The target is the sterol carrier protein from Halapricum.

Target sequence: MAITLPAEAGDWIDELGRRLNDSEAFAAAAEGWGVEFDGDFVFEIQPDDSYDGEPITLYLALRDGECLDTDRLADPTDVAHGFALRGGYTEWKRLIRGETDVVEAVMTGTLDVEGSRMQAMRYQDALLELGATATDIDTDFEH

Starting minibinder: SNEFLSPEEREAFFKAAVEEFFRIADSKPQIPEDEKFGYYAELYGLIKRGNARKALALLRRFAAR

Computed backbone of the complex, before any changes:
């Protein structure tokens, strides 16, 4: 059934983690990710013209082609993470709908990146598979 | 050279160009990561537009850096 963003963001990130663990394409593309470095992600959905609520922080622990944990956080500093991607609700909606890809969003600066961008780009196929997996989730957008 | 590639040609060229980019980047540890990322971002944009000729020119400039 559809998962509603932003109201059900915790359920949404949990579904993403489950789908990543069922994806052979992601496992292959993300081989080695997070083995020699902190590969855990925070995703922050920020207010913008379409969404004037509080920022929403989602956590995705990734290592060597597997999702080890997902959570909705009150504060991004609650967990260690090697990467944070931050952007407005509208940009996240475009990404999840498949209207743009995460690599392009990083390159154009529409998502702000904390962490090694070069390390992320070495694994750009994994980032693209993560985005494609997110696009496959049946998502209803409240805004 | 063709300034614009078909989608299939773009994907094949992209994979090869990215492999070459990282080979060059790894050979130059003294270049700051932000500068390397600038080259990568330019390469990405040229490939997305299908501009193989300018993408190859960029790789040659990066290799000469």
């Amino acid at each position: 059934m559809a998962i509603t963003l932003p109201a059900e963001a915790g359920d949404w990130i949990d579904e993403l983690g489950r789908r990543l663990n069922d994806s052979e394409a992601f496992a292959a593309a993300a081989e080695g990710w997070g083995v020699e470095f902190d590969g855990d992600f925070v995703f922050e959905i920020q207010p913008d013209d379409s969404y004037d609520g509080e920022p929403i922080t989602l956590y995705l622990a990734l290592r060597d082609g597997e999702c080890l944990d997902t959570d909705r956080l009150a504060d991004p500093t609650d967990v260690a993470h090697g990467f944070a991607l931050r952007g407005g609700y509208t940009e996240w909606k475009r990404l999840i709908r498949g209207e743009t890809d995460v690599v392009e969003a990083v390159m154009t600066g529409t998502l702000d990146v904390e962490g090694s961008r070069m390390q992320a780009m070495r694994y750009q196929d994994a980032l693209l598979e993560l985005g494609a997996t997110a696009t496959d989730i049946d998502t209803d957008f409240e805004h | 050279s063709n300034e614009f590639l078909s989608p299939e040609e773009r994907e094949a060229f992209f994979k090869a160009a990215v492999e070459e980019f990282f080979r060059i980047a790894d050979s130059k540890p003294q270049i700051p990561e932000d500068e390397k990322f600038g080259y990568y971002a330019e390469l990405y944009g040229l490939i997305k537009r299908g501009n193989a000729r300018k993408a190859l020119a960029l790789l040659r400039r990066f290799a000469a850096r």

All structures and binding outcomes here are computed predictions, and none has been measured experimentally.

With F22D+Y40L+Y44H in place, the target is predicted to be engaged far worse than by the starting design, which remains the parent. The binder's Phe22, on helix 1, normally rests against the target's Met118, Met121 and Arg122, while its Tyr40 and Tyr44, on helix 2, together cover target Val103, Met107 and Met121. The variant cannot be placed reliably. Putting a charge against methionines is a plausible cause, but the three changes cannot be separated.

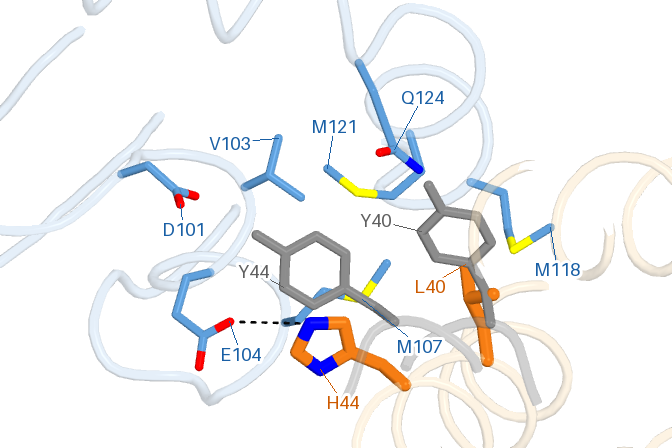
Y40L and Y44H beside target Asp101, Val103, Glu104, Met107, Met118, Met121 and Gln124, with old side chains gray, new ones orange and target residues blue. Throughout, dashed lines are the polar contacts of just the one model drawn; only those that persist from model to model count as bonds in the text.

Introduced into the binder, F14Y+R65L leaves predicted affinity about the same, so the parent stays. On helix 1, Tyr14 keeps the ring contact with the target's Gln124 and adds a hydrogen bond to it. Binder position 65, in a loop, makes no lasting contact as either residue. An extra hydrogen bond does not necessarily improve a design.

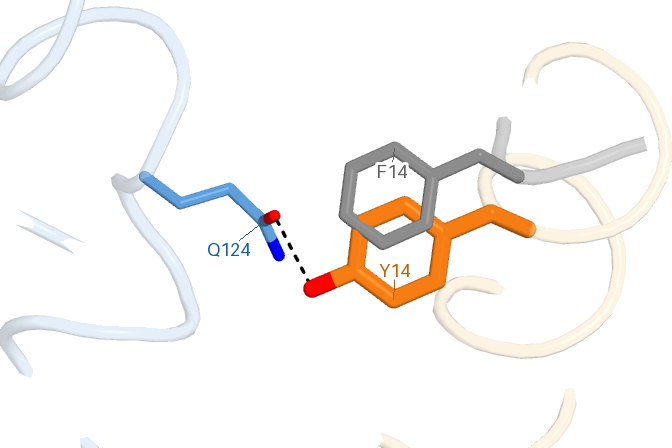
F14Y beside target Gln124.

For the F14Y+K36S variant, the modeled interface binds better, making this the new parent. Tyr14 trades packing against the target's Gln124 for a hydrogen bond, and Ser36 on helix 2 touches target Met118 as the lysine did. Since F14Y brought no gain alongside R65L, K36S is the likelier contributor. A compact, uncharged residue may sit more comfortably against methionine.

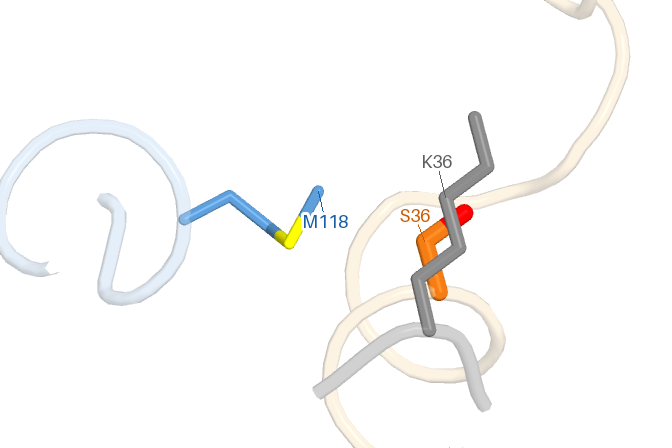
K36S beside target Met118.

The prediction for F21V+E33H is much weaker binding, and the parent is kept. On helix 1, the short Val21 hardly reaches the target's Met118, which the phenylalanine lay against. On helix 2, His33 preserves the glutamate's hydrogen bond to target Ser116 but also lets go of Met118. Uncovering that methionine probably outweighs the packing gained elsewhere.

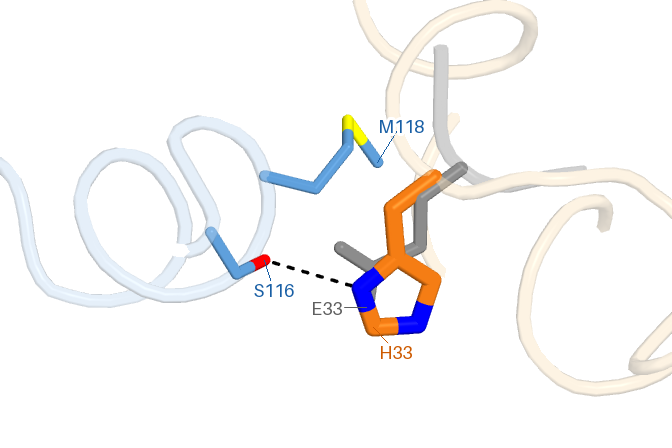
E33H beside target Ser116 and Met118.

V18M+Y44F weakens predicted binding and is dropped. Binder position 18, on helix 1, only grazes the target's Gln124 with either side chain. Phe44 still covers target Val103 and Met107, but without the hydroxyl it loses the parent's hydrogen bond to target Glu104. That loss may explain the result, although the change is not tested alone.

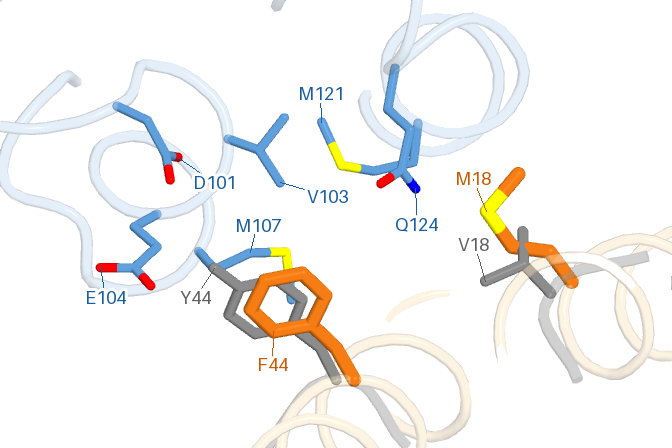
Y44F and V18M with target Asp101, Val103, Glu104, Met107, Met121 and Gln124.

The modeled complex suggests that L5R+Y14F tightens binding, and both changes join K36S in the new parent. The restored Phe14 leans on the target's Gln124 instead of hydrogen bonding to it, and the binder's Phe37 regains contact with target Met121. Loop position 5 has no stable contact with the target before or after, so the contacts do not explain any part Arg5 plays.

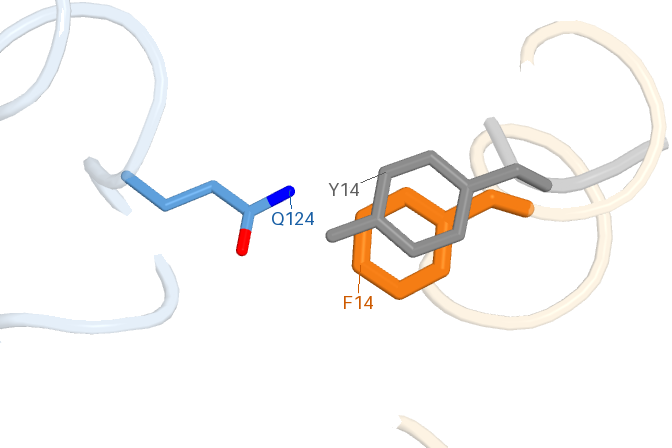
Y14F beside target Gln124.

With E33K+Y40M in place, the target is expected to be held less well, and the parent stands. Lys33 loses the hydrogen bond to the target's Ser116 and nearly all contact with its Met118. Met40 still meets target Met107 and Met121 but gives up the tyrosine's hydrogen bond to Gln124. Although the binder's Phe14 gains packing, its Asp34 loses a salt bridge to target Arg117, so the charge reversal may unsettle its neighbor too.

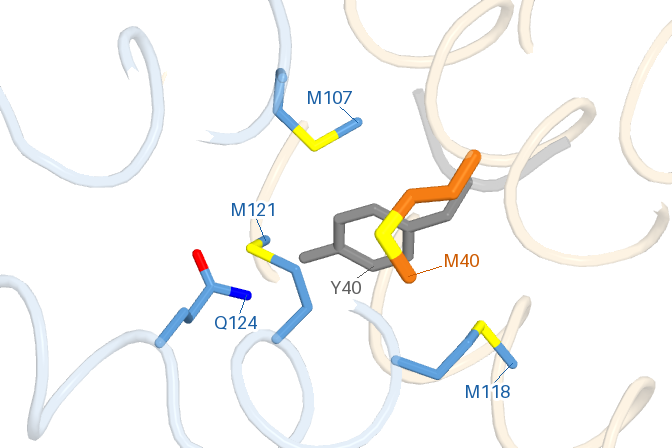
Y40M among target Met107, Met118, Met121 and Gln124.

Introducing F22D+K48Y severely compromises predicted affinity, and neither change is kept. No trustworthy bound structure emerges. The changes remove the binder's Phe22 ring from target Met118, Met121 and Arg122, along with the salt bridge from Lys48, on helix 2, to target Glu104. Aspartate could in principle pair with arginine, but it cannot replace a broad nonpolar surface.

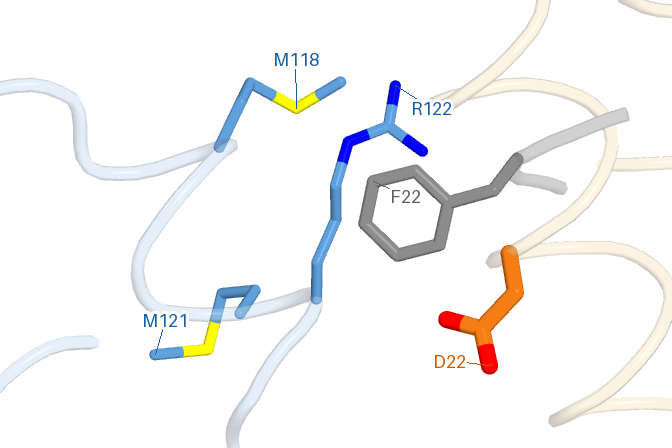
F22D laid onto the earlier design's pose, beside target Met118, Met121 and Arg122.

For the F21Y+F37I variant, the computed interface binds far worse, leaving the parent in place. Tyr21 maintains contact with the target's Met118. On helix 2, Ile37 reaches target Met107, Arg117 and Met118 but no longer Met121, and the binder's Tyr40 loses its hydrogen bond to target Gln124. New contacts elsewhere do not compensate. A branched side chain may fill this space less well than a flat ring, though the added hydroxyl on Tyr21 could also carry a cost.

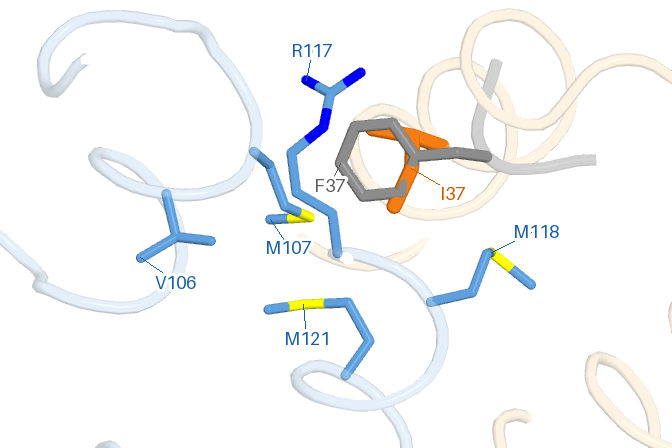
F37I among target Val106, Met107, Arg117, Met118 and Met121.

For F14Y+D34G+F37N, the prediction is a large loss of binding, so the parent carries on. The variant has no dependable placement on the target. Gly34, on helix 2, cannot form the salt bridge to target Arg117 and may loosen the helix, while Asn37 offers a small polar amide where a ring lay among the target's methionines. These are likelier causes than F14Y, which has already been tolerated.

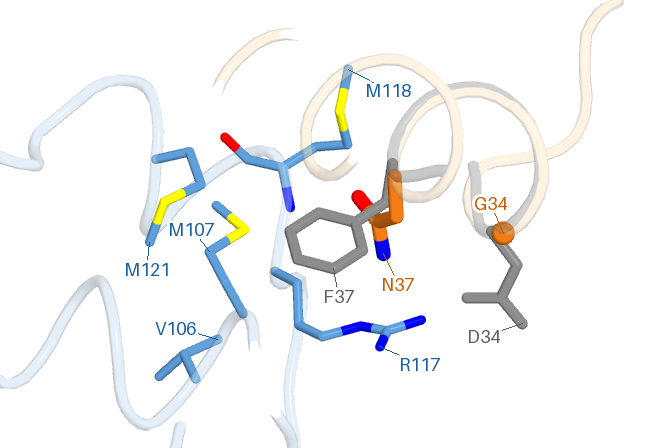
F37N and D34G laid onto the earlier design's pose, with target Val106, Met107, Arg117, Met118 and Met121.

E33Q+Y40M is predicted to weaken binding and is set aside. Gln33 preserves the glutamate's contacts with the target's Ser116 and Met118. Met40 holds on to target Met107 but loses Met121 and the hydrogen bond to Gln124, and the binder's Phe37 slips off Met121 too. The contacts point toward Y40M, though removing the charge at binder position 33 may also matter.

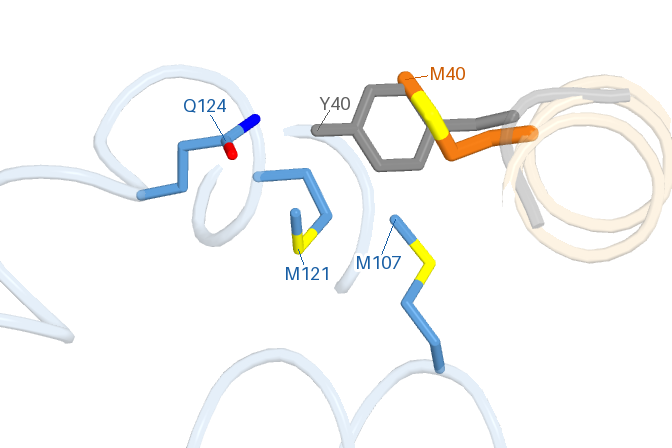
Y40M beside target Met107, Met121 and Gln124.

The modeled complex suggests that D26N+E33A loosens binding, so the parent is unchanged. On helix 1, Asn26 reduces a salt bridge with the target's Arg122 to a hydrogen bond. Ala33 cannot bond to target Ser116 through its side chain and only brushes Met118. Each change removes a negative charge near the target's arginines, which plausibly lessens the attraction.

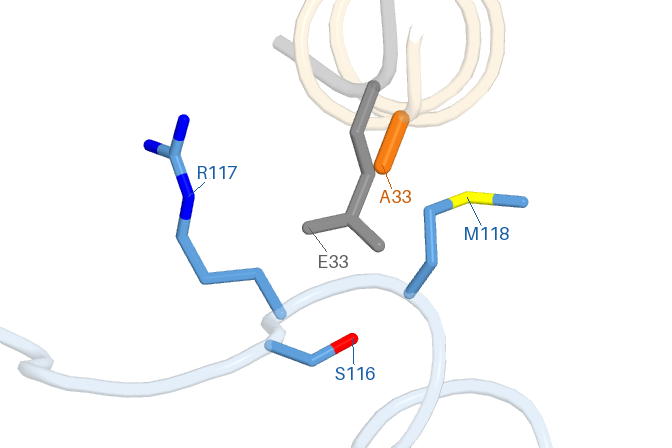
E33A beside target Ser116, Arg117 and Met118.

With D34W+F37M+Y40L in place, predicted engagement is worse than the parent's, and the variant is dropped. Trp34 gives up the salt bridge to the target's Arg117 and finds no steady partner. Met37 loses target Met121, while Leu40 touches that methionine but loses Met107 and Gln124. The binder's Phe14 shifts from target Gln124 to Val103 and Met121. Keeping position 37 nonpolar and fairly long may limit the damage.

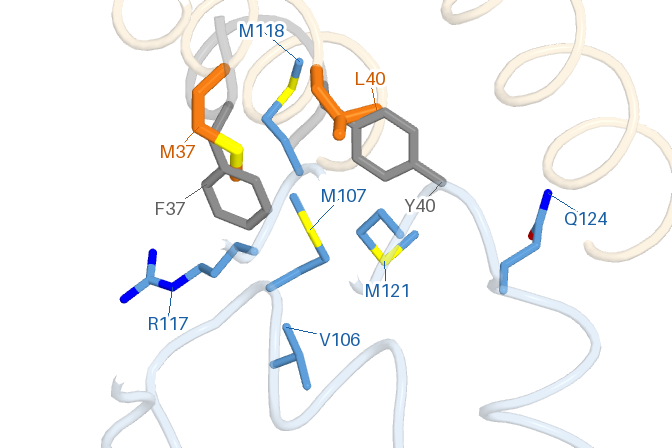
F37M and Y40L among target Val106, Met107, Arg117, Met118, Met121 and Gln124.

Introduced into the binder, F14Y+S36P+Y40L improves predicted affinity, and all three changes enter the parent. Leu40 retains packing against the target's Met107 and Met121 but cannot hydrogen bond to Gln124. Tyr14 now supplies a bond to that glutamine while also resting against it. Pro36 stays on target Met118, and the binder's Phe37 exchanges target Met121 for Val106.

One reading is that Tyr14 takes over the polar role, leaving position 40 to provide packing alone. Proline may also suit a spot near the start of helix 2. No variant isolates these effects, so the credit belongs to the combination.

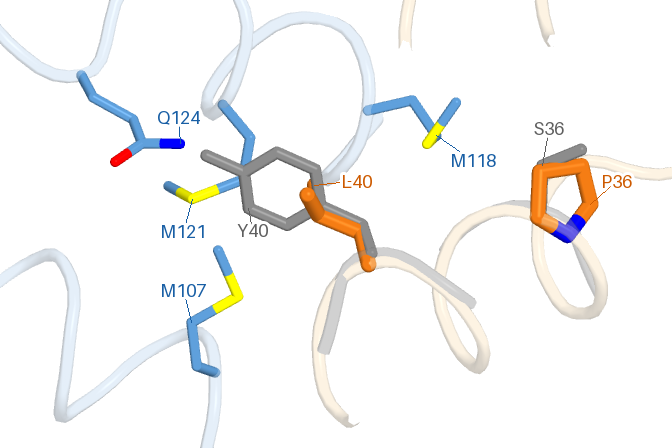
Y40L and S36P with target Met107, Met118, Met121 and Gln124.

For the F21A+F22D variant, modeled binding is far worse, and the parent is retained. The changes strip helix 1 of the neighboring rings that cover the target's Met118, with Phe22 also reaching its Met121 and Arg122. As with every variant carrying F22D, no reliable complex results, which suggests that this patch needs nonpolar bulk.

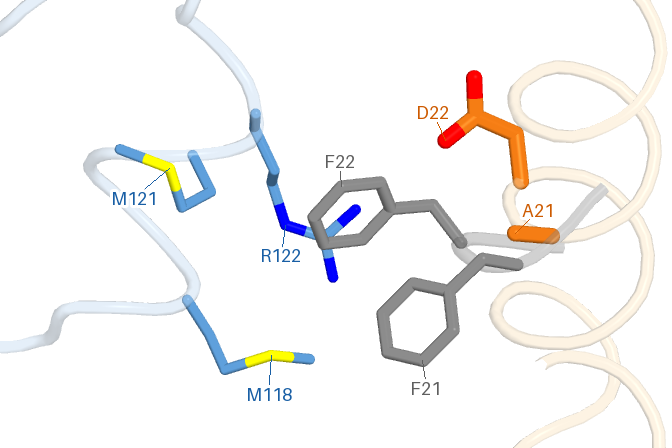
F22D and F21A laid onto the earlier design's pose, beside target Met118, Met121 and Arg122.

The computed verdict on E33H+L40F is weaker binding, so neither change carries forward. His33 keeps the hydrogen bond to the target's Ser116 but moves from its Met118 to Gln119. Phe40 meets the same target methionines as leucine. The binder's Asp34 gains contacts, but its Phe37 and Tyr44 lose packing against target Val106 and Glu104, respectively. Either reduced cover of Met118 or a shift caused by the larger ring could be responsible.

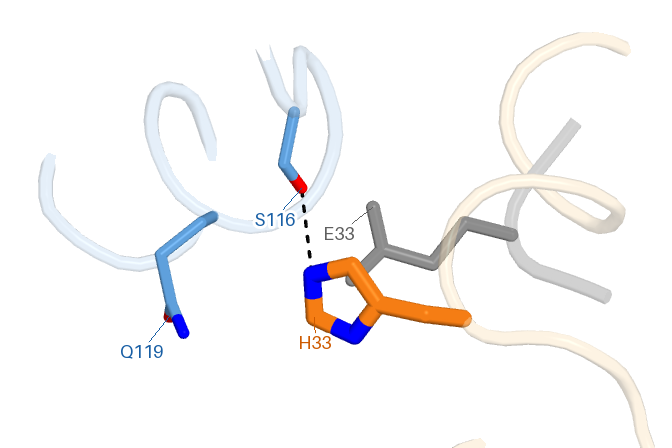
E33H beside target Ser116 and Gln119, with the old binder laid onto the new pose.

D34W+F37N greatly weakens predicted binding and is not kept. Trp34 again forfeits the salt bridge to the target's Arg117. Asn37 still touches target Arg117 and Met118 but loses Val106 and Met107, and the binder's Tyr44 comes away from target Val103 and Glu104. The drop is larger than when D34W accompanied Met37, hinting that a small polar residue is especially costly here, although the parents differ.

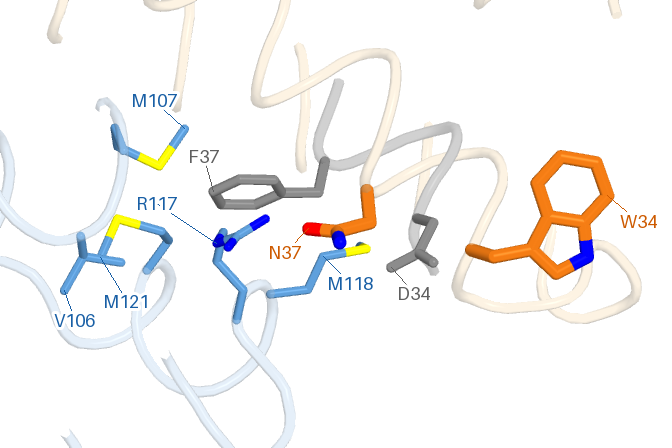
F37N and D34W with target Val106, Met107, Arg117, Met118 and Met121.

The best design overall is the F14Y+S36P+Y40L variant, which differs from the start by L5R+F14Y+K36P+Y40L. It is predicted to bind far better than the starting design, with a confidently modeled interface.

Final sequence: SNEFRSPEEREAFYKAAVEEFFRIADSKPQIPEDEPFGYLAELYGLIKRGNARKALALLRRFAAR

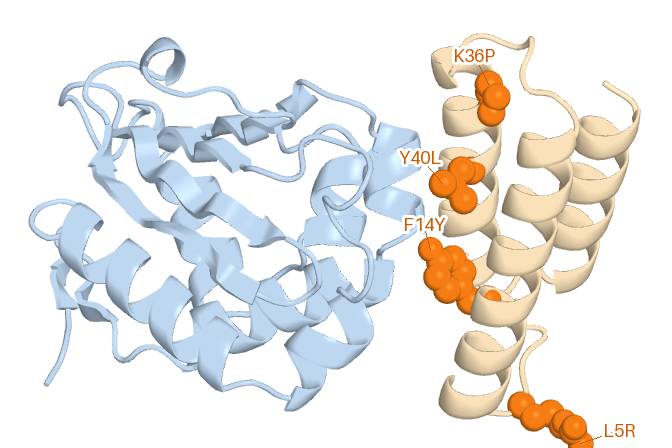
The whole final complex, with the target pale blue, the binder pale orange and the side chains that differ from the start as orange spheres.

The predictions favor a binder that covers the target's Met107, Met118 and Met121 with nonpolar side chains. The binder's Phe21, Phe22 and Phe37 carry this core, and its Tyr44 extends it to target Val103 and Glu104. A compact, uncharged serine or proline appears to suit binder position 36. Position 40 does well as tyrosine, or as leucine alongside Tyr14 and Pro36, and both arrangements provide a hydrogen bond to target Gln124.

Around that core, the favored designs keep complementary polar partners: binder Asp26 with target Arg122, binder Asp34 with target Arg117, and binder Lys48 with target Glu104. The binder's Glu33 bonds to target Ser116 while helping to cover Met118.

The predictions argue against shrinking the core rings or making them polar, especially with aspartate at binder position 22 or asparagine at 37. They also disfavor variants that replace Glu33, break the salt bridges, remove the Tyr44 hydroxyl, or put methionine or phenylalanine at position 40. Because every variant combines changes, these patterns are firmer than the verdict on any single substitution.